# A nanobody against a Micrococcales DUF4440 protein

The surface this nanobody covered was a largely hydrophobic patch of strands and helices on a DUF4440 domain-containing protein from Micrococcales. CDR3 lay against the greasy middle, while CDR1 sat along a more polar rim. All structures and binding effects described here were computed, and none was measured.

Target sequence: MAGDVAELDSILADEFTLTHMTGYVQSKAEWLDAIDTGQMQYHRMETMEATINTEGTTPGLTARTLTDATIWGSRATWRLTLRSWFEPHEDEWVITRTVASTW

Starting nanobody: QVQLVESGGGLVQPGGSLRLSCAASGFTFRIESMNWYRQVPGQGLEWVTSISYSGNTNYADSVKGRFTVSRDNPKSTVSLQMNSLKPEDTGVYYCMALPQLPIPYFHWGQGTQVTVSS

Structure prediction before any mutation:
Amino acid sequence: MAGDVAELDSILADEFTLTHMTGYVQSKAEWLDAIDTGQMQYHRMETMEATINTEGTTPGLTARTLTDATIWGSRATWRLTLRSWFEPHEDEWVITRTVASTW
Amino acid sequence: QVQLVESGGGLVQPGGSLRLSCAASGFTFRIESMNWYRQVPGQGLEWVTSISYSGNTNYADSVKGRFTVSRDNPKSTVSLQMNSLKPEDTGVYYCMALPQLPIPYFHWGQGTQVTVSS
């Protein structure tokens, strides 16, 4: 599983936020620090369904996943729906916001 | 460096069949999800089918029973068998891959034209 902070950094906008199932909004710096320090360890993600929404000016991506992760020392398989919004940056897409919910 | 290359498109009569293929290369991570989308004339981009690394498949209602998706993980390829083709299946078919990351991200192929003409 690719939990490499450098690779995540390259696909995330500077102002990226991750909204957790609890409603907590985590900044890019907070999230990458949590991964780097081991507070959030992503072991495996399996995508059950994924949908790209092209009706807006930029694409959105919604994925229903099973995420095997250790969060604050507790390992579980989390059933996450991840909705992501994108903006162009140079010749690539970067994620500006992701919102997690359950499924 | 990441590439997705579709092939197998062409002109076919209604009721005919085509087999599309998509070869992936240059990925540094396992490809979790491989997908087919199509751009139908006069309509937006439409999801057609998906297949997970473990082989879990999903299909749009408009193609269920006519299309079959499969993948060959060692070769990093996905195939789409399209049977009983209809004029409304005409479009550019795109392969899309989601690498295994903690957050969904995507890569697109260049597309292959499928034309179903009476």
């Amino acid at each position: 599983m690719a939990g490499d902070v450098a690779e995540l950094d390259s696909i995330l906008a500077d102002e990226f936020t991750l909204t957790h199932m609890t409603g907590y909004v985590q900044s890019k710096a907070e999230w990458l620090d949590a991964i780097d320090t081991g507070q959030m360890q992503y072991h495996r993600m399996e995508t059950m369904e994924a949908t790209i929404n092209t009706e807006g000016t930029t694409p959105g991506l919604t994925a229903r996943t099973l995420t095997d992760a250790t969060i604050w020392g507790s390992r579980a398989t989390w059933r996450l729906t991840l909705r992501s919004w994108f903006e162009p940056h140079e010749d690539e897409w970067v994620i500006t916001r992701t919102v997690a919910s359950t499924w | 460096q990441v590439q997705l290359v579709e092939s197998g498109g062409g002109l076919v009569q209604p009721g005919g069949s085509l087999r599309l293929s998509c070869a992936a290369s240059g990925f540094t991570f396992r490809i979790e999800s491989m997908n087919w989308y199509r751009q139908v004339p006069g309509q937006g981009l439409e999801w057609v089918t998906s297949i997970s690394y473990s082989g879990n498949t999903n299909y749009a209602d408009s193609v269920k029973g006519r299309f079959t998706v499969s993948r060959d993980n060692p070769k990093s390829t996905v195939s789409l068998q399209m049977n009983s083709l209809k004029p409304e299946d005409t479009g550019v078919y795109y392969c899309m891959a989601l690498p295994q990351l903690p957050i969904p991200y995507f890569h697109w192929g260049q597309g292959t034209q499928v034309t179903v003409s009476s």

Numbering runs sequentially along each chain, with no antibody scheme. Replacements always refer to the binder.

## The rim and the flank of CDR3

The first candidate combined F to Q at position 29 with L to I at position 98, and was predicted to bind better than the start. In CDR1, F29 had rested against the target's A2 and E7, whereas glutamine hydrogen-bonded to its D4. CDR3 position 98 only grazed the target with either side chain. The new hydrogen bond may have helped, but the two effects could not be separated. Both replacements were carried forward.

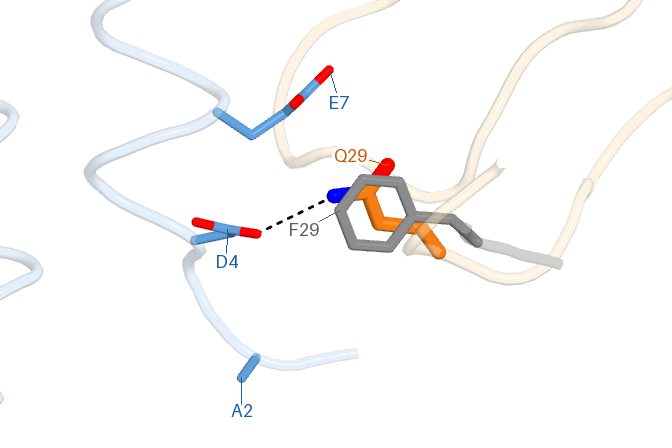
F to Q at position 29 near target A2, D4 and E7, with the old side chain gray, the new one orange and target residues blue. Dashes in these pictures mark polar contacts in a single prediction; a bond that most other predictions lack is treated as absent in the text.

Next came Q to F at position 29 and F to W at position 106, a pair predicted to bind better again. The restored phenylalanine traded the hydrogen bond for packing on the target's D4 and E7. In CDR3, tryptophan kept the contacts with target I52, L61, F86 and W93 and added P59 and G60, while binder P104 gained a backbone hydrogen bond to target S84. The larger ring plausibly covered this hydrophobic patch more fully, though it was not tested alone. This became the best design so far.

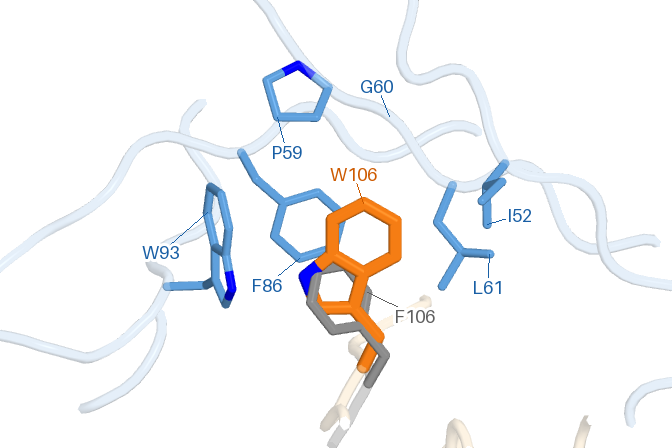
F to W at position 106 among target I52, P59, G60, L61, F86 and W93.

## The hydrophobic middle

With F to N at position 29 and I to R at position 103, the candidate was predicted to bind far worse. No reliable pose emerged, so the new contacts were unknown. I103 had nestled against the target's F16, W31, I95 and T98, where a charged side chain would probably be costly to bury, but F29's packing was given up too. Neither replacement was kept.

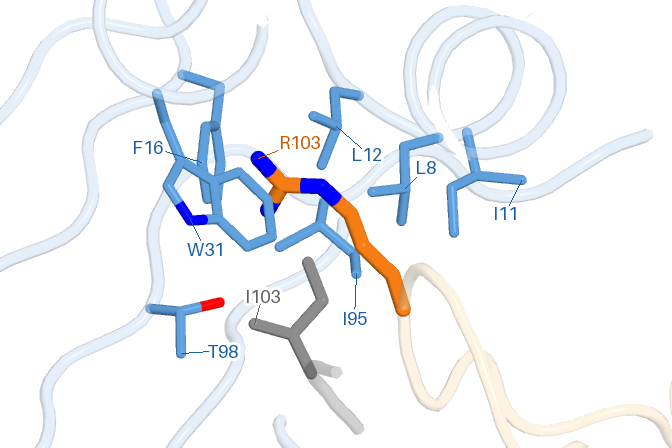
I to R at position 103, laid onto the earlier pose near target F16, W31, I95 and T98.

Pairing E to K at position 32 with Y to F at position 105 was also predicted to bind far worse, and was dropped. Again the model could not place the binder confidently. E32 had only brushed target M45, E46 and T47. Y105 had packed against target I11, F86, W93 and I95 and hydrogen-bonded to the W93 backbone. Removing its hydroxyl or reversing the charge at 32 could each have contributed.

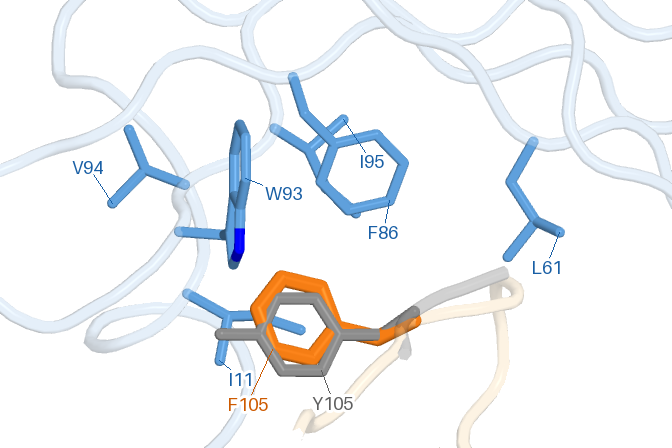
Y to F at position 105 beside target I11, F86, W93 and I95.

Another candidate carried P to E at position 102 with Y to F at position 105. It was predicted to bind far worse and, like the previous one, had no trustworthy pose. P102 had sat among the target's L8, W31, Y42 and M45, likely a poor environment for a carboxylate, although the accompanying loss of the hydroxyl blurred the blame. The best design so far stood.

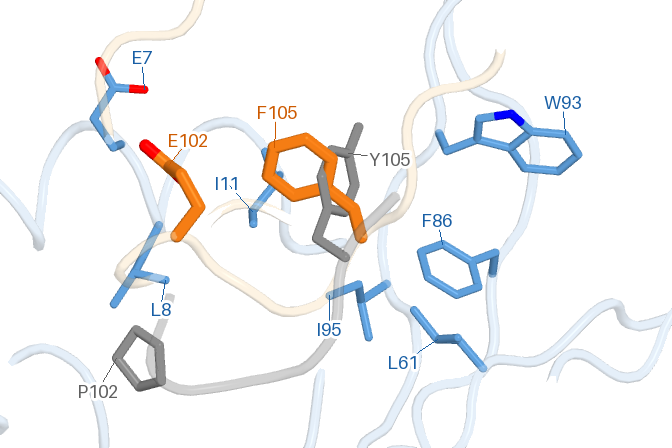
P to E at position 102 and Y to F at position 105, laid onto the earlier pose near target L8, I11, F86 and W93.

I to L at position 98 together with Y to D at position 105 was predicted to bind far worse, and was discarded. Leucine merely skimmed target L61, where isoleucine had packed. Aspartate still reached target I11 and I95 but lost F86, W93 and the backbone hydrogen bond. A short, charged group in place of an aromatic ring seemed the likelier cause.

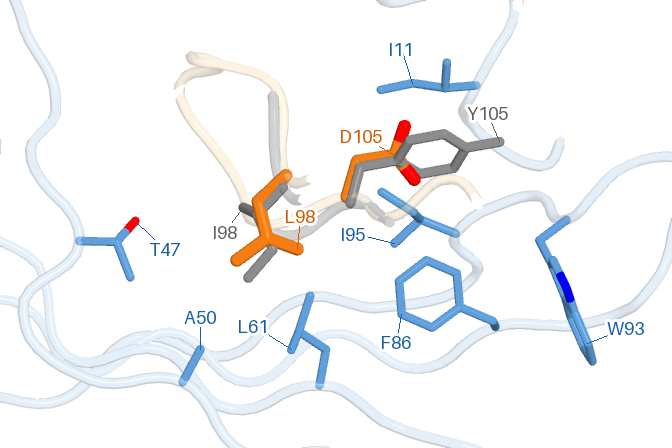
I to L at position 98 and Y to D at position 105 near target A50, L61, F86 and W93.

On its own, L to T at position 101 was predicted to bind worse and was not retained. Leucine had lightly touched the target's L8, I11 and M45, and threonine grazed only M45. Such faint contacts explained little, though some hydrophobic cover may have been lost.

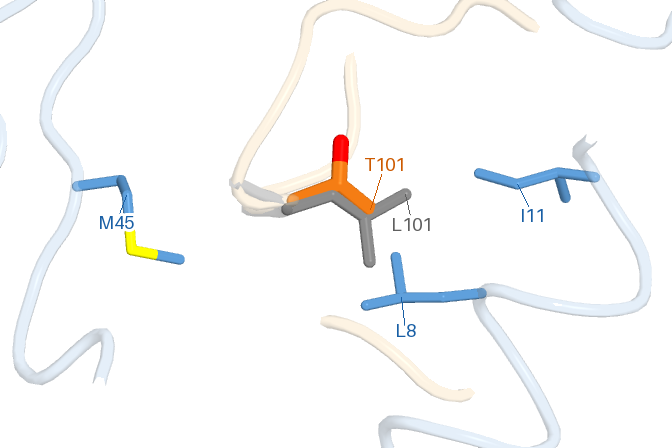
L to T at position 101 near target L8, I11 and M45.

The single replacement I to W at position 103 was predicted to bind worse. Tryptophan reached more of the target, adding L8, L18, Y42, M45 and L82 and a hydrogen bond to T98, but it left F16 and I95. Binder P102 also lost its packing on target W31, and binder Q100 its packing on M45. The bulky ring apparently disturbed the loop's fit, so isoleucine stayed.

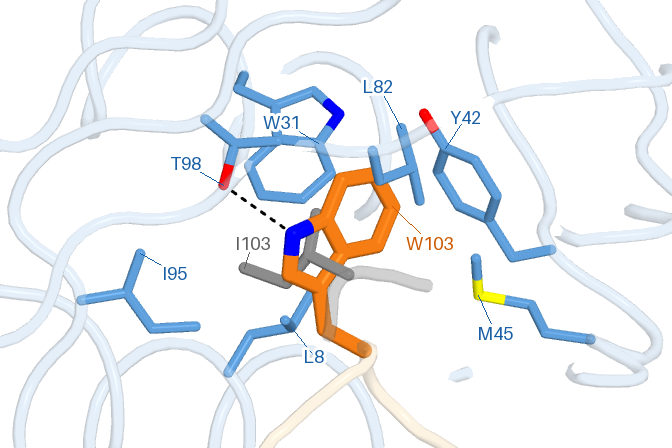
I to W at position 103 among target L8, W31, Y42, M45, L82, I95 and T98.

## The target's edge strand and nearby patches

In CDR1, S to V at position 33 was predicted to bind better. Serine had made no consistent contact in the best design so far, whereas valine packed against the target's T47. Its branched, nonpolar side chain presumably suited the threonine's methyl group. Valine was carried forward.

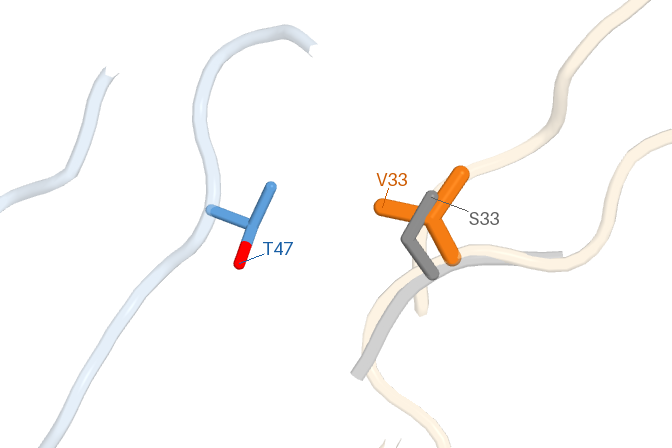
S to V at position 33 beside target T47.

F to S at position 29 plus R to E at position 30 was predicted to bind about the same. Serine gave up the packing on target A2, D4 and E7, while glutamate turned a like-charge approach to target R44 into a salt bridge. Binder T28 and E32 also gained hydrogen bonds. Gains and losses may have cancelled, and the pair was not adopted.

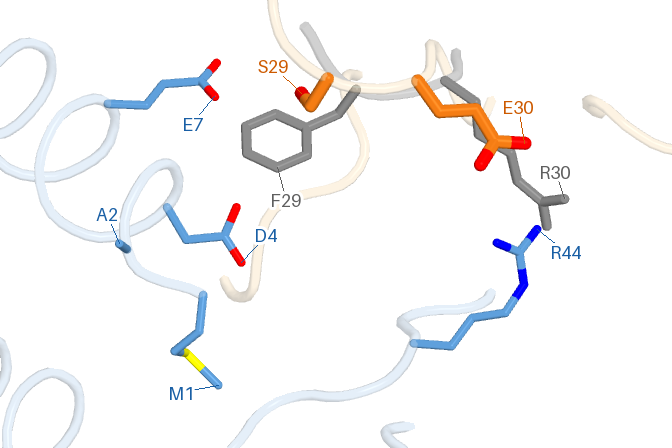
F to S at position 29 and R to E at position 30 near target A2, D4, E7 and R44.

The candidate with Q to R at position 100 and W to F at position 106 was predicted to bind far worse. Arginine still lay against target M45 but lacked glutamine's hydrogen bond to its backbone. Phenylalanine lost target G60, and binder I98 came away from target L61. Since F106 had been present in earlier workable designs, arginine was a reasonable suspect, though unproven. Both were set aside.

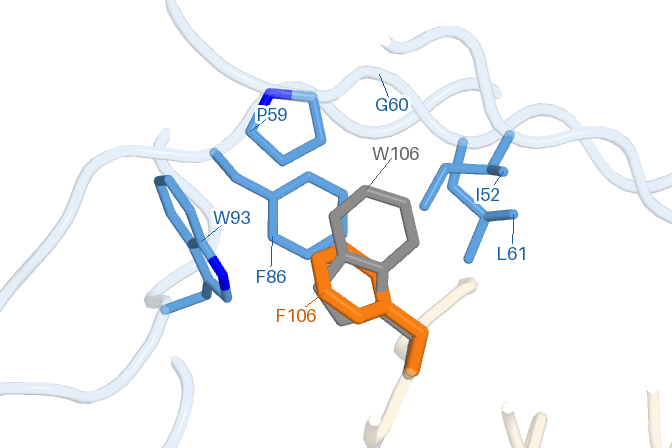
W to F at position 106 among target I52, P59, G60, L61, F86 and W93.

## The tip of CDR3

P to L at position 102 was predicted to bind about as well as the best design so far. Leucine met the same target residues, L8, W31, Y42 and M45, with small gains and losses elsewhere. This suggested that nonpolar packing mattered more here than proline's rigidity. Proline remained.

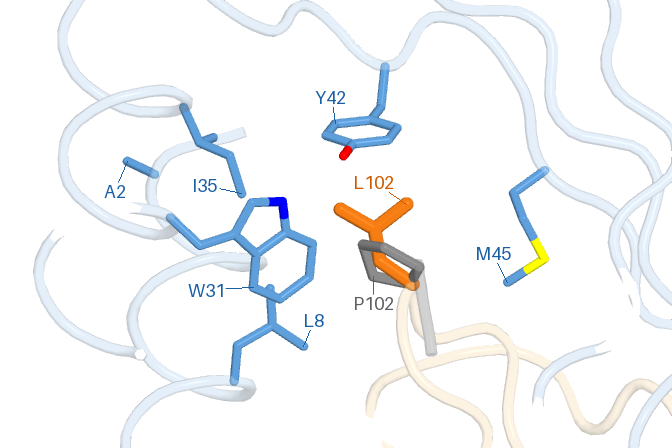
P to L at position 102 near target L8, W31, Y42 and M45.

Combining P to T at position 102 with I to R at position 103 was predicted to bind far worse. The pose shifted, leaving threonine just brushing target M45 and arginine near target D4 and L8, away from W31, I95 and T98. Binder Q100 lost its hydrogen bond as well. Two polar residues probably could not hold the loop in the hydrophobic site, and neither was kept.

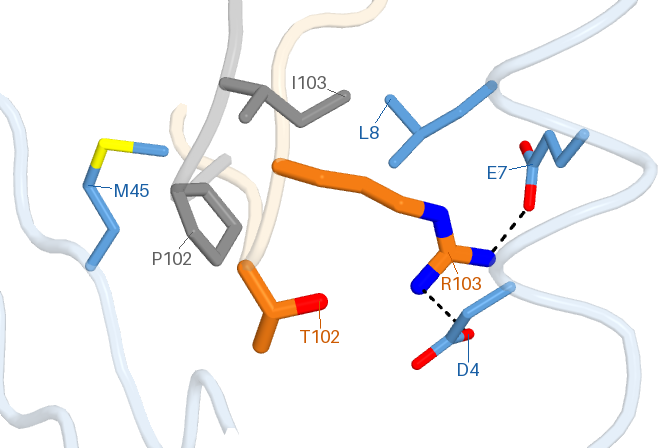
P to T at position 102 and I to R at position 103, with the old binder laid onto the new pose, near target D4, E7, L8 and M45.

Y to G at position 105, made alone, was predicted to bind worse and was rejected. The tyrosine's packing dwindled to faint contacts, and its hydrogen bond to target W93 vanished. Binder I103 and P104 also slipped off target I95 and L61, respectively, suggesting that the ring helped seat its neighbours.

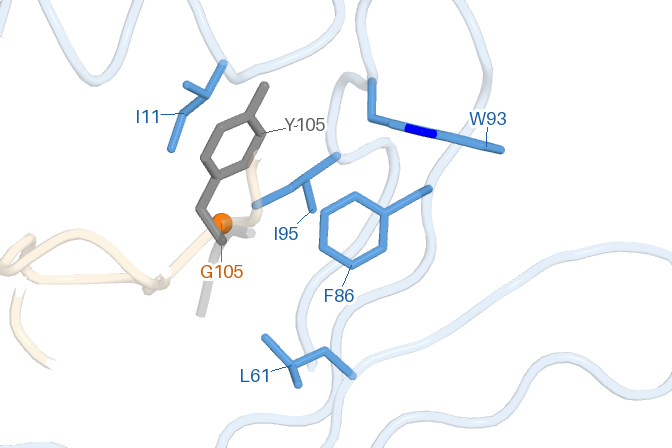
Y to G at position 105 near target I11, L61, F86, W93 and I95.

For I to T at position 103, the prediction was again that it would bind worse. Threonine kept contact with target W31 and I95 and hydrogen-bonded to S84 and T98, while binder P104 lost its packing on S84. The new bonds apparently did not repay the loss of nonpolar bulk, so isoleucine was retained.

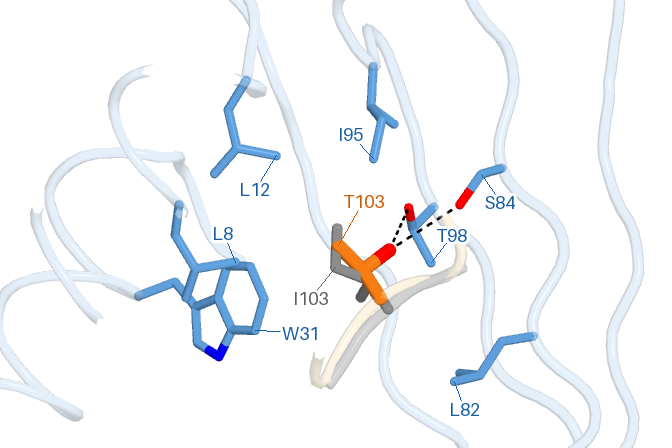
I to T at position 103 near target W31, S84, I95 and T98.

## CDR1 against the edge strand

R to K at position 30 with V to I at position 33 was predicted to bind about the same. Lysine made no lasting contact, removing the close approach to target R44, and isoleucine packed on target T47 as valine had. Both seemed tolerated, but neither was taken forward.

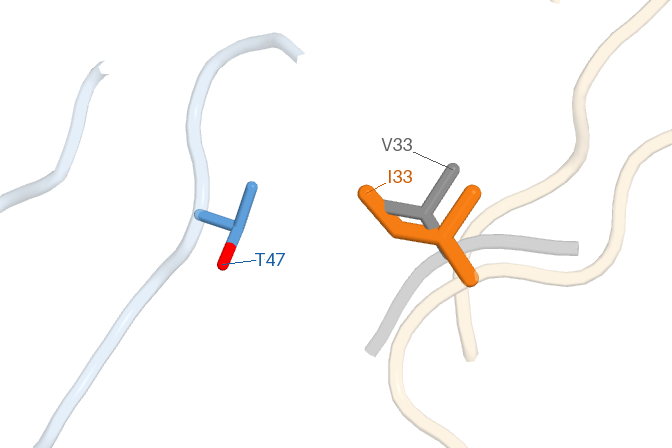
V to I at position 33 beside target T47.

V to T at position 33 with Y to F at position 105 was predicted to bind worse and was not kept. Threonine made only glancing contact with target T47. Phenylalanine preserved the packing on target I11, F86, W93 and I95 but lacked the hydrogen bond. Either loss could have accounted for the result.

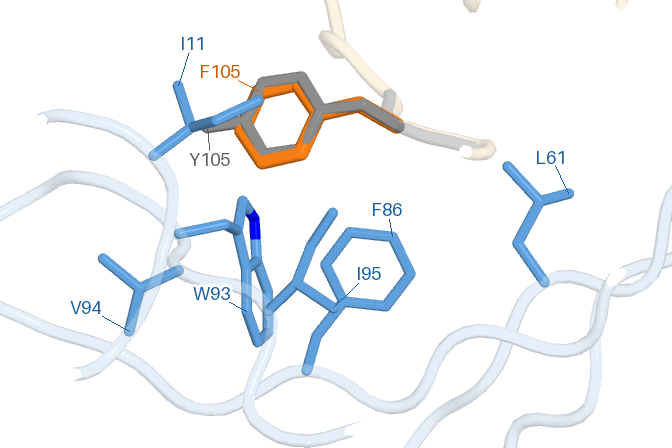
Y to F at position 105 near target I11, F86, W93 and I95.

## The whole interface

The best design overall carried S to V at position 33, L to I at position 98 and F to W at position 106. It was predicted to bind far better than the start, with a confidently modelled interface.

Final nanobody: QVQLVESGGGLVQPGGSLRLSCAASGFTFRIEVMNWYRQVPGQGLEWVTSISYSGNTNYADSVKGRFTVSRDNPKSTVSLQMNSLKPEDTGVYYCMAIPQLPIPYWHWGQGTQVTVSS

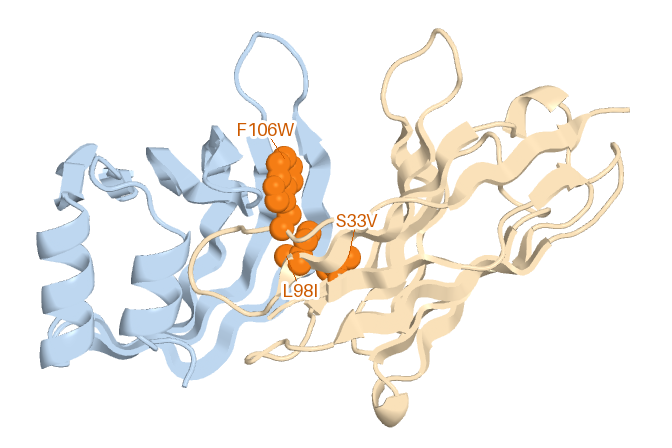
The final complex, with the target pale blue, the binder pale orange and side chains differing from the start as orange spheres.

The predictions favored a hydrophobic CDR3 carrying the interface. They preferred proline or leucine at 102, and isoleucine over larger or more polar residues at 103. P104, never varied, covered target L61, A63 and L82. Tyrosine at 105 supplied both packing and a hydrogen bond, and every candidate without it fared worse. Tryptophan at 106 and glutamine at 100 looked preferable, though neither was tested alone, and leucine outdid threonine at 101.

On the rim, the predictions favored a branched nonpolar residue at 33 against target T47, with more latitude at 29 and 30. They argued against charge at 102, 103 or 105, and against trading a snug hydrophobic fit for extra bulk or hydrogen bonds.